The target is a DUF4224 domain-containing protein from Endozoicomonadaceae.

Target sequence: MADSFLLTDEEVCDITGYQKPARQMDALGRFGITAHLNARNKVVVSRRHAEDVLAGKTSQNAVLGPNLDWMES

Starting nanobody, numbered sequentially along the chain: QVQLVESGGALVQPGGSLRLSCAASGFPVIMKIVRWYRQAPGKEREWVAGILSGNSVTSYEDSVKGRFTISRDDARNTVYLQMNSLKPEDTAVYYCAALVEKVDDPDRVAYYWGQGTQVTVSS

The two are predicted to dock like this:
Amino acid sequence: MADSFLLTDEEVCDITGYQKPARQMDALGRFGITAHLNARNKVVVSRRHAEDVLAGKTSQNAVLGPNLDWMES
Amino acid sequence: QVQLVESGGALVQPGGSLRLSCAASGFPVIMKIVRWYRQAPGKEREWVAGILSGNSVTSYEDSVKGRFTISRDDARNTVYLQMNSLKPEDTAVYYCAALVEKVDDPDRVAYYWGQGTQVTVSS
């Protein structure tokens, strides 16, 4: 399957649990996922970036210590 | 308090299959990012696979692609790692780690590790 370069709106809703763009942005920030709002007020996230976050390859999501209570967005 | 508990580790022959589970217990949480790691004796812990909530974004370390599948069952608040075509080099303690949201306060997140489950692939 050819994956889109950007996450779909459905994927962003499923990942964050929110429909409203501002809430989605806040949640993605808490997850260490870089996102932007476009001119249509929609959340934009690179699929590659999301995969890199899963692998812990971003500086913000490098291997974390056990039992952290808080992460800054 | 939250505990992540791995299960399903066992001794299997090369070519065999196992399914590992990672479940959150204790305080009600939603696992938003779940990663599997493994650590073989004398080696550093290495990332194996990851999944975001919603089941649509997954990622795998190159040596396990096509053999391992990560998935989640939100109703059971459980993440699985299906391991097929197992090889002796897959022998390790497997850990899940998760970034979680508290159900009653989703503005707060925390990151937890499980205690591990042993997988041994040997003749």

All structures and effects of edits described here are computed predictions, not measurements.

## Candidate 1: S53A

With S53A in CDR2, predicted binding is stronger. The serine's hydrogen bond to the backbone of target I15 gives way to a methyl group resting against that residue, which may suit its hydrophobic side chain. Binder E101 also gains a salt bridge to target R30. This becomes the parent, the design that further edits build on.

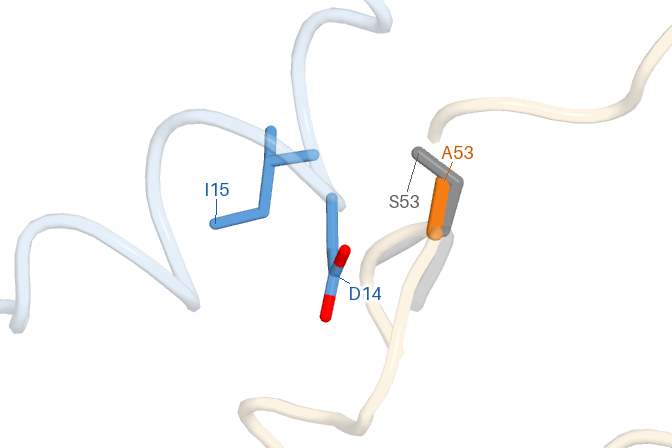
S53A beside target D14 and I15, with the old side chain gray, the new one orange and target residues blue. Dashes in these pictures mark polar contacts in a single prediction; some don't hold up in repeat predictions, and the text doesn't count them.

## Candidate 2: L99Y/K102A/D107S

The CDR3 edits L99Y/K102A/D107S come out far behind in the prediction. Y99 keeps the contact with target F31 and hydrogen-bonds to the backbone of target R30. However, D107's salt bridges to target R23 and R30 disappear, as does binder V109's packing against R30. Position 102 makes no steady contact. The larger tyrosine may displace the loop, but no edit is isolated. The parent stays.

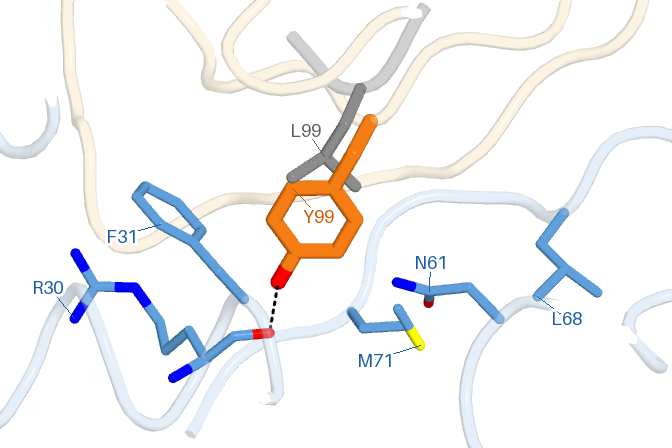
L99Y with target R30, F31, N61, L68 and M71.

## Candidate 3: E101V/Y112L

Predicted binding is weaker with E101V/Y112L in CDR3, so both are dropped. V101 still touches target F31 but cannot form glutamate's salt bridge to target R30. L112 gains a contact with target M71, which may be too little compensation.

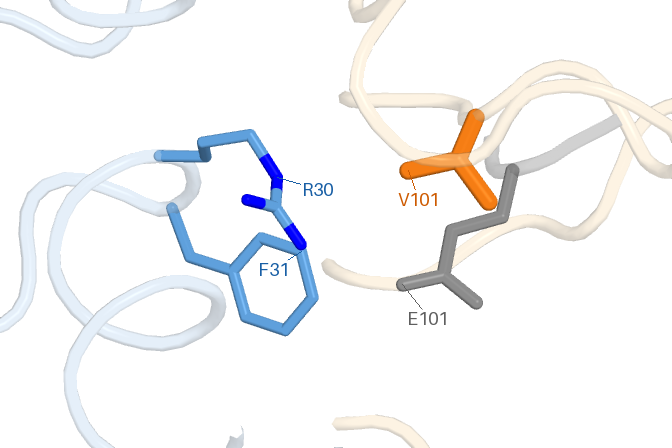
E101V next to target R30 and F31.

## Candidate 4: K102I/A110V

K102I/A110V leaves predicted binding about the same. Neither CDR3 position engages the target steadily before or after, so the added hydrophobic surface seems to go unused. Binder R35 picks up a hydrogen bond to target N61 without evident benefit, and the parent is retained.

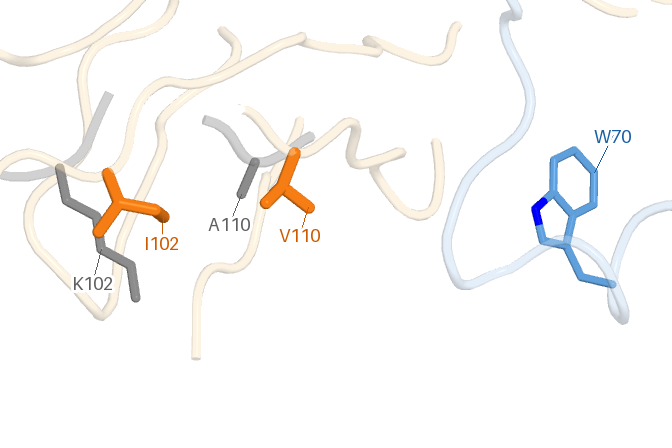
K102I and A110V, shown with target W70.

## Candidate 5: L52F/K102Y

L52F/K102Y comes out ahead in the prediction and becomes the parent. In CDR2, leucine touches target I15, I33 and L54; phenylalanine keeps these and also reaches target A50 and V53. Binder V57 and D107 gain packing against target E11 and R30 respectively, while binder E101 leaves target F31. Since position 102 still has no steady contact, fuller coverage of the hydrophobic patch is the likelier explanation.

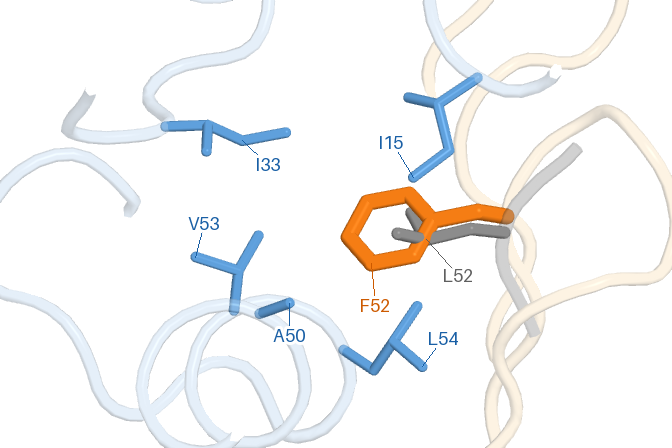
L52F among target I15, I33, A50, V53 and L54.

## Candidate 6: D107A

D107A in CDR3 is roughly level with the parent in the prediction and is not adopted here. Alanine gives up the salt bridge and packing with target R30 and only grazes it. That charge pair seems dispensable, perhaps because binder E101 also pairs with this arginine.

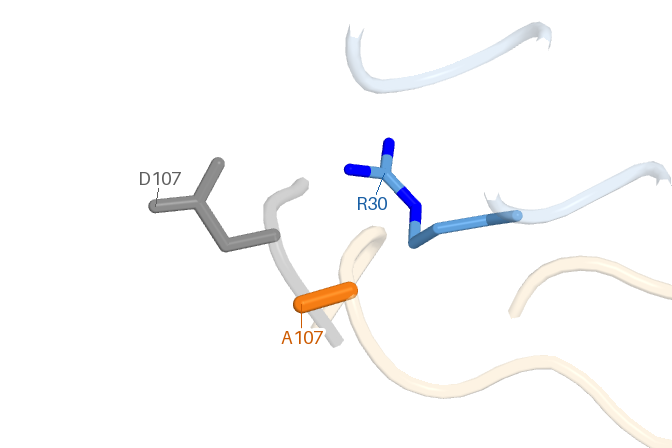
D107A beside target R30.

## Candidate 7: F52L/T58V/Y111R

F52L/T58V/Y111R weakens predicted binding and is set aside. L52 no longer reaches target A50 and V53. In CDR3, arginine loses tyrosine's backbone hydrogen bond to target L64 and its packing along target L64 and G65. Position 58 stays peripheral, and several contacts elsewhere rearrange. Losing either aromatic ring could account for the drop.

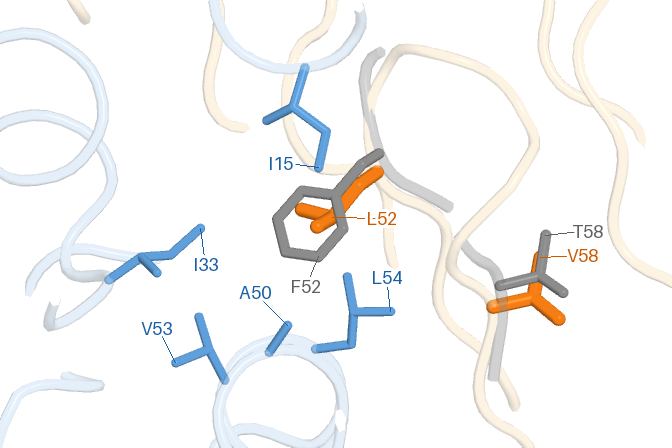
F52L and T58V with target I15, I33, A50, V53 and L54.

## Candidate 8: V57M/S59N

Predicted binding is essentially unchanged by V57M/S59N in CDR2. Methionine trades valine's contact with target E11 for target L7, A50 and E51. Asparagine stays against target L54 and replaces serine's packing at target E51 with a backbone hydrogen bond. The exchanges appear to balance, and the parent stands.

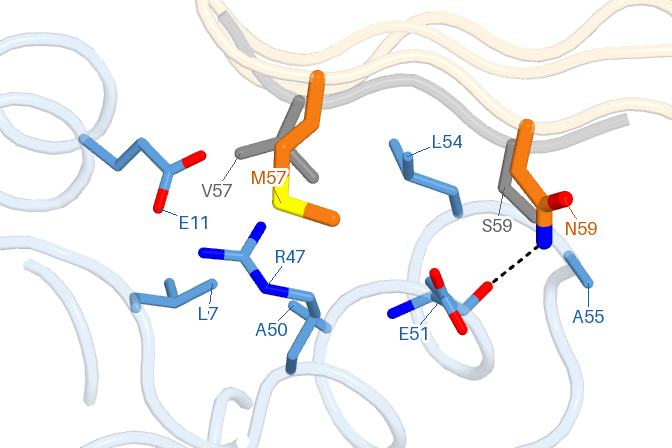
V57M and S59N near target L7, E11, A50, E51 and L54.

## Candidate 9: R35P/G50I

R35P/G50I falls far behind in the prediction and is discarded. In the parent, R35 of CDR1 hydrogen-bonds to the backbone of target V53 and L54, while G50 of CDR2 just brushes target L54. The variant cannot be placed confidently, so its contacts are unknown. Proline cannot donate those bonds, and isoleucine may crowd the site.

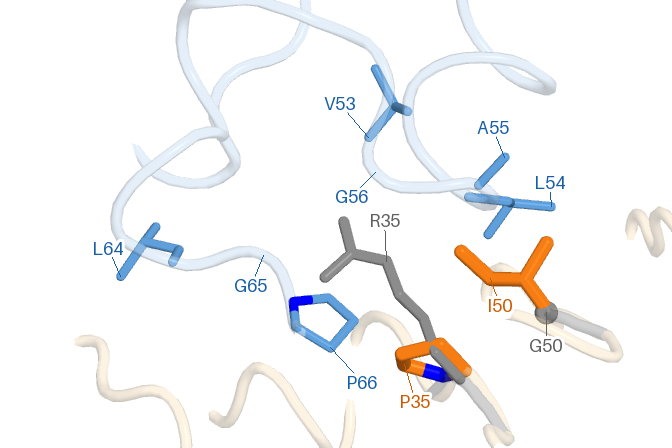
R35P and G50I laid onto the parent's pose, near target V53, L54 and A55.

## Candidate 10: G54A

G54A in CDR2 makes predicted binding much weaker, so glycine stays. Alanine presses against target D14, which glycine only skims, and binder K32 loses its hydrogen bond to the backbone of target T16. Such a cost for one methyl group suggests a tight space, or a turn that needs glycine's unusual backbone angles.

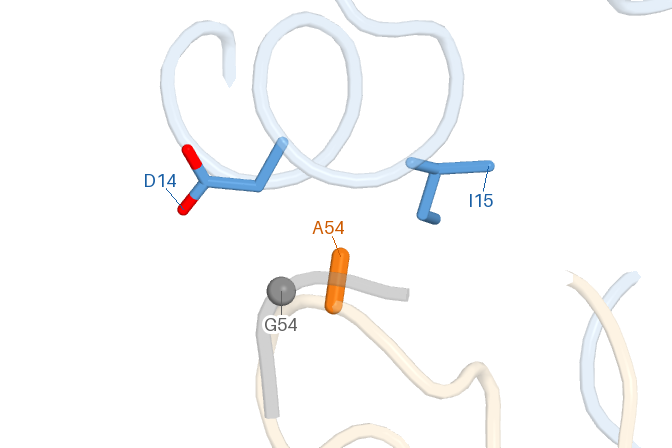
G54A beside target D14 and I15.

## Candidate 11: R35Y/G54I/E101D

With R35Y/G54I/E101D, one edit in each CDR, predicted binding is far weaker and nothing is kept. No reliable pose emerges. The edits remove the arginine that bonds to the target backbone, replace the sensitive glycine and shorten the acid that pairs with target R30. Any of these could contribute.

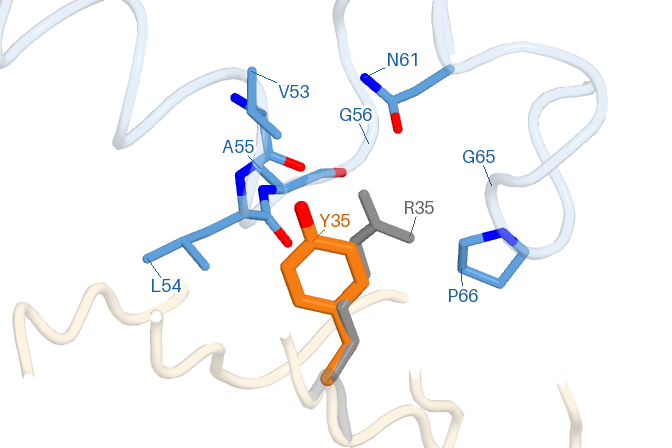
R35Y overlaid on the parent's pose, with target V53, L54, A55 and G56.

## Candidate 12: I33V/R35Q

The CDR1 pair I33V/R35Q trails the parent by a wide margin in the prediction and is rejected. Its placement on the target is uncertain. Binder I33 makes only glancing contacts in the parent, so suspicion falls on R35Q: glutamine is shorter and uncharged, and may not reach the backbone of target V53 and L54.

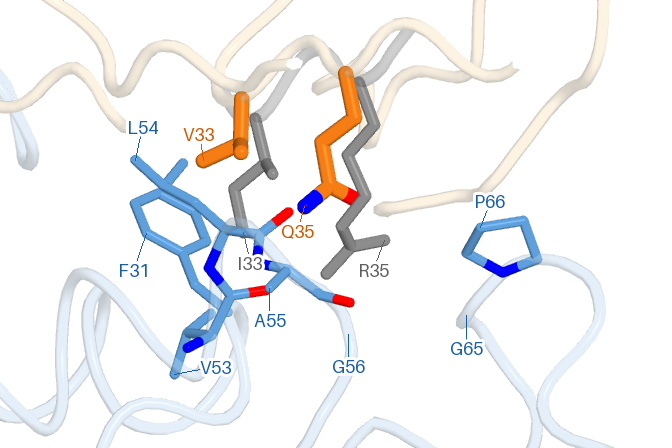
I33V and R35Q laid onto the parent's pose, near target F31, V53 and L54.

## Candidate 13: F52L/A53Y/D107S

F52L/A53Y/D107S comes out behind in the prediction, leaving the parent in place. Leucine again gives up target A50 and V53, Y53 only brushes target I15 where alanine sits against it, and S107 touches target R30 without a salt bridge. Binder K32, V57 and W113 also lose contacts. Given the neutral D107A result, the CDR2 edits are the likelier cause.

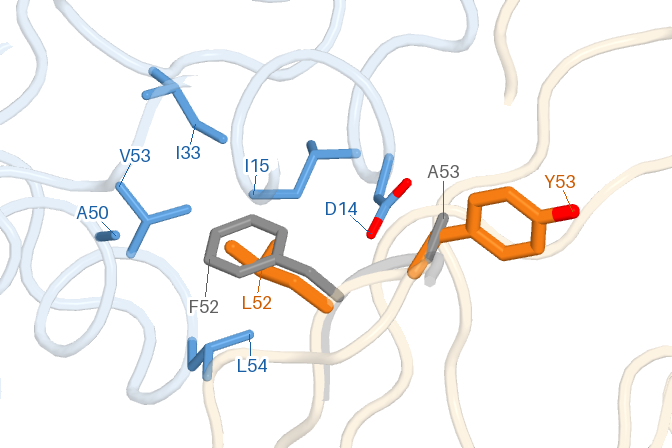
F52L and A53Y with target D14, I15, A50 and V53.

## Candidate 14: F52I/G54H

Predicted binding is much weaker for F52I/G54H, and neither edit is carried forward. Isoleucine retains only target I15 and L54 from the hydrophobic patch, while histidine lies against target D14. The pose shifts, and binder K32 and V57 lose contacts. Poorer filling and the loss of glycine probably both matter.

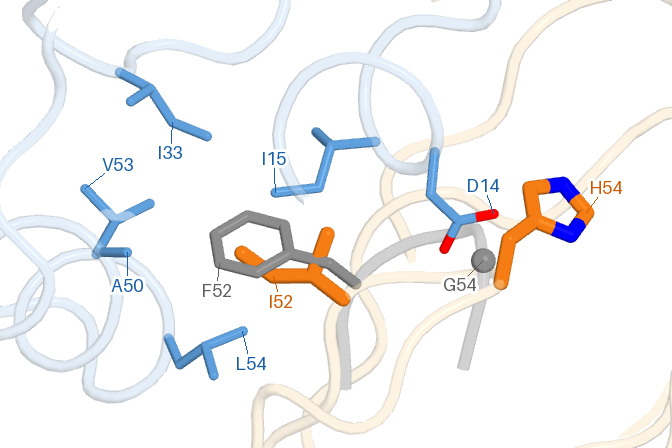
F52I and G54H near target D14, I15, I33 and L54.

## Candidate 15: I51F/D107W

I51F/D107W lands far behind in the prediction and is dropped. In the parent, I51 of CDR2 hardly meets target L54, and D107 pairs with target R30. The variant has no dependable pose, so contacts cannot explain the result, though either large ring might distort its loop.

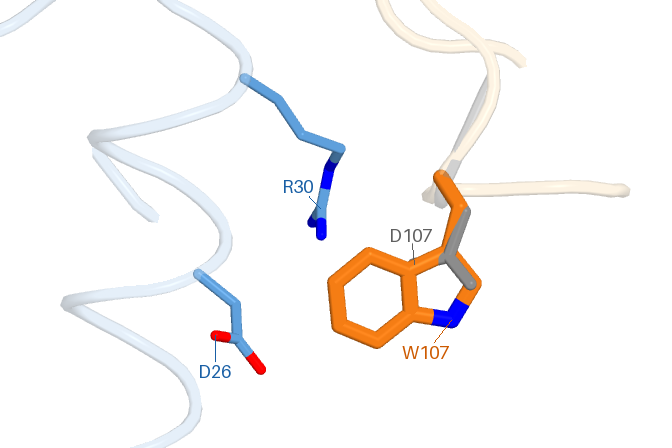
D107W superimposed on the parent's pose, with target D26 and R30.

## Candidate 16: N55G/D107A/Y111W

N55G/D107A/Y111W gives stronger predicted binding and becomes the parent. W111 keeps tyrosine's backbone hydrogen bond to target L64 and extends its packing from target L64 and G65 to P66. Framework W113 gains a contact with target M71. Position 55 in CDR2 has no steady contact, and A107 largely releases target R30, a neutral change on its own. The broader ring is a plausible cause, although G55 could help the loop's shape.

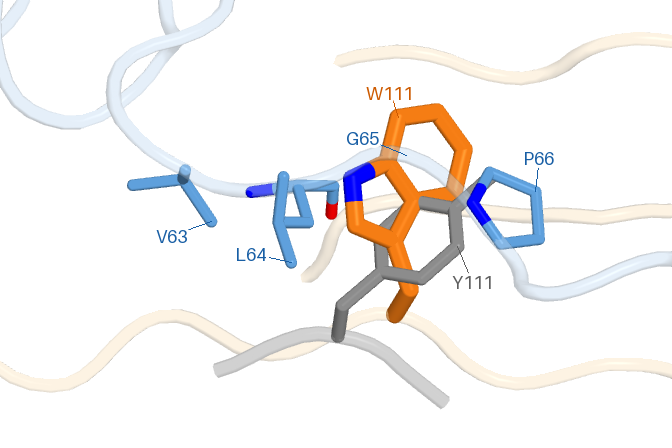
Y111W along target V63, L64, G65 and P66.

## Candidate 17: S59Y

S59Y in CDR2 makes no clear difference to predicted binding and is not kept. Tyrosine touches target E51 and L54 just as serine does, so its bulk finds no new partner, and binder W113 loses its contact with target M71.

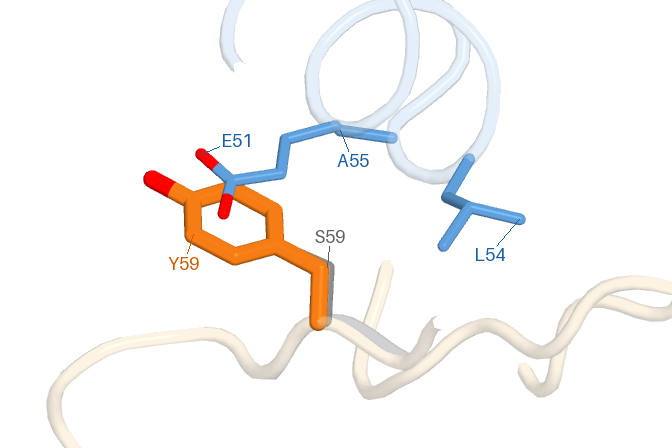
S59Y beside target E51, L54 and A55.

## What the predictions favor

The best design is candidate 16, which carries L52F/S53A/N55G/K102Y/D107A/Y111W and has far stronger predicted binding than the start.

Its sequence: QVQLVESGGALVQPGGSLRLSCAASGFPVIMKIVRWYRQAPGKEREWVAGIFAGGSVTSYEDSVKGRFTISRDDARNTVYLQMNSLKPEDTAVYYCAALVEYVDDPARVAWYWGQGTQVTVSS

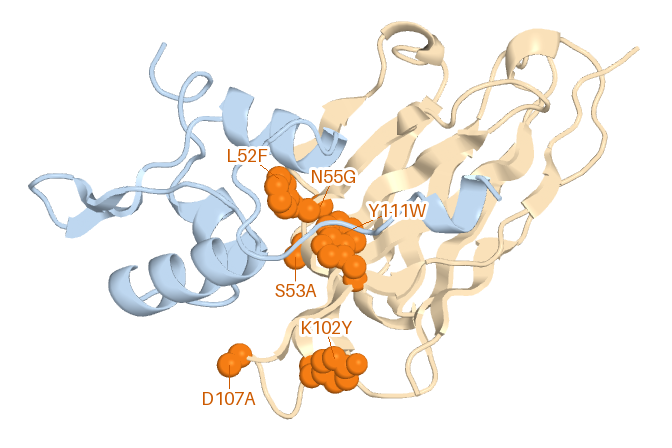
The final complex, with the target pale blue, the binder pale orange and side chains that differ from the start as orange spheres.

In this confidently modelled interface, the predictions favor aromatic rings at two binder positions: F52 on the hydrophobic patch around target I15 and V53, and W111 along target L64 to P66. Both arrive alongside other edits, so their individual credit is inferred. Framework R45, Y95 and W113 add packing around target M71.

Hydrogen-bond donors hold the target's backbone: binder R35 at target V53 and L54, binder W47 at target L54, and binder K32 at target I15 and T16. In CDR3, hydrophobic L99 and V109 cover target F31, while acidic E101 and the backbone of P106 engage target R30.

The predictions also favor a small alanine at binder position 53 and glycine at 54, while tolerating some variation at 57, 59 and 102, and alanine at 107. They argue against replacing R35, adding a side chain at 54 or exchanging F52 for a smaller aliphatic residue. Bulky rings at 51, 53, 99 and 107 deserve caution too, though these appear only in combined edits.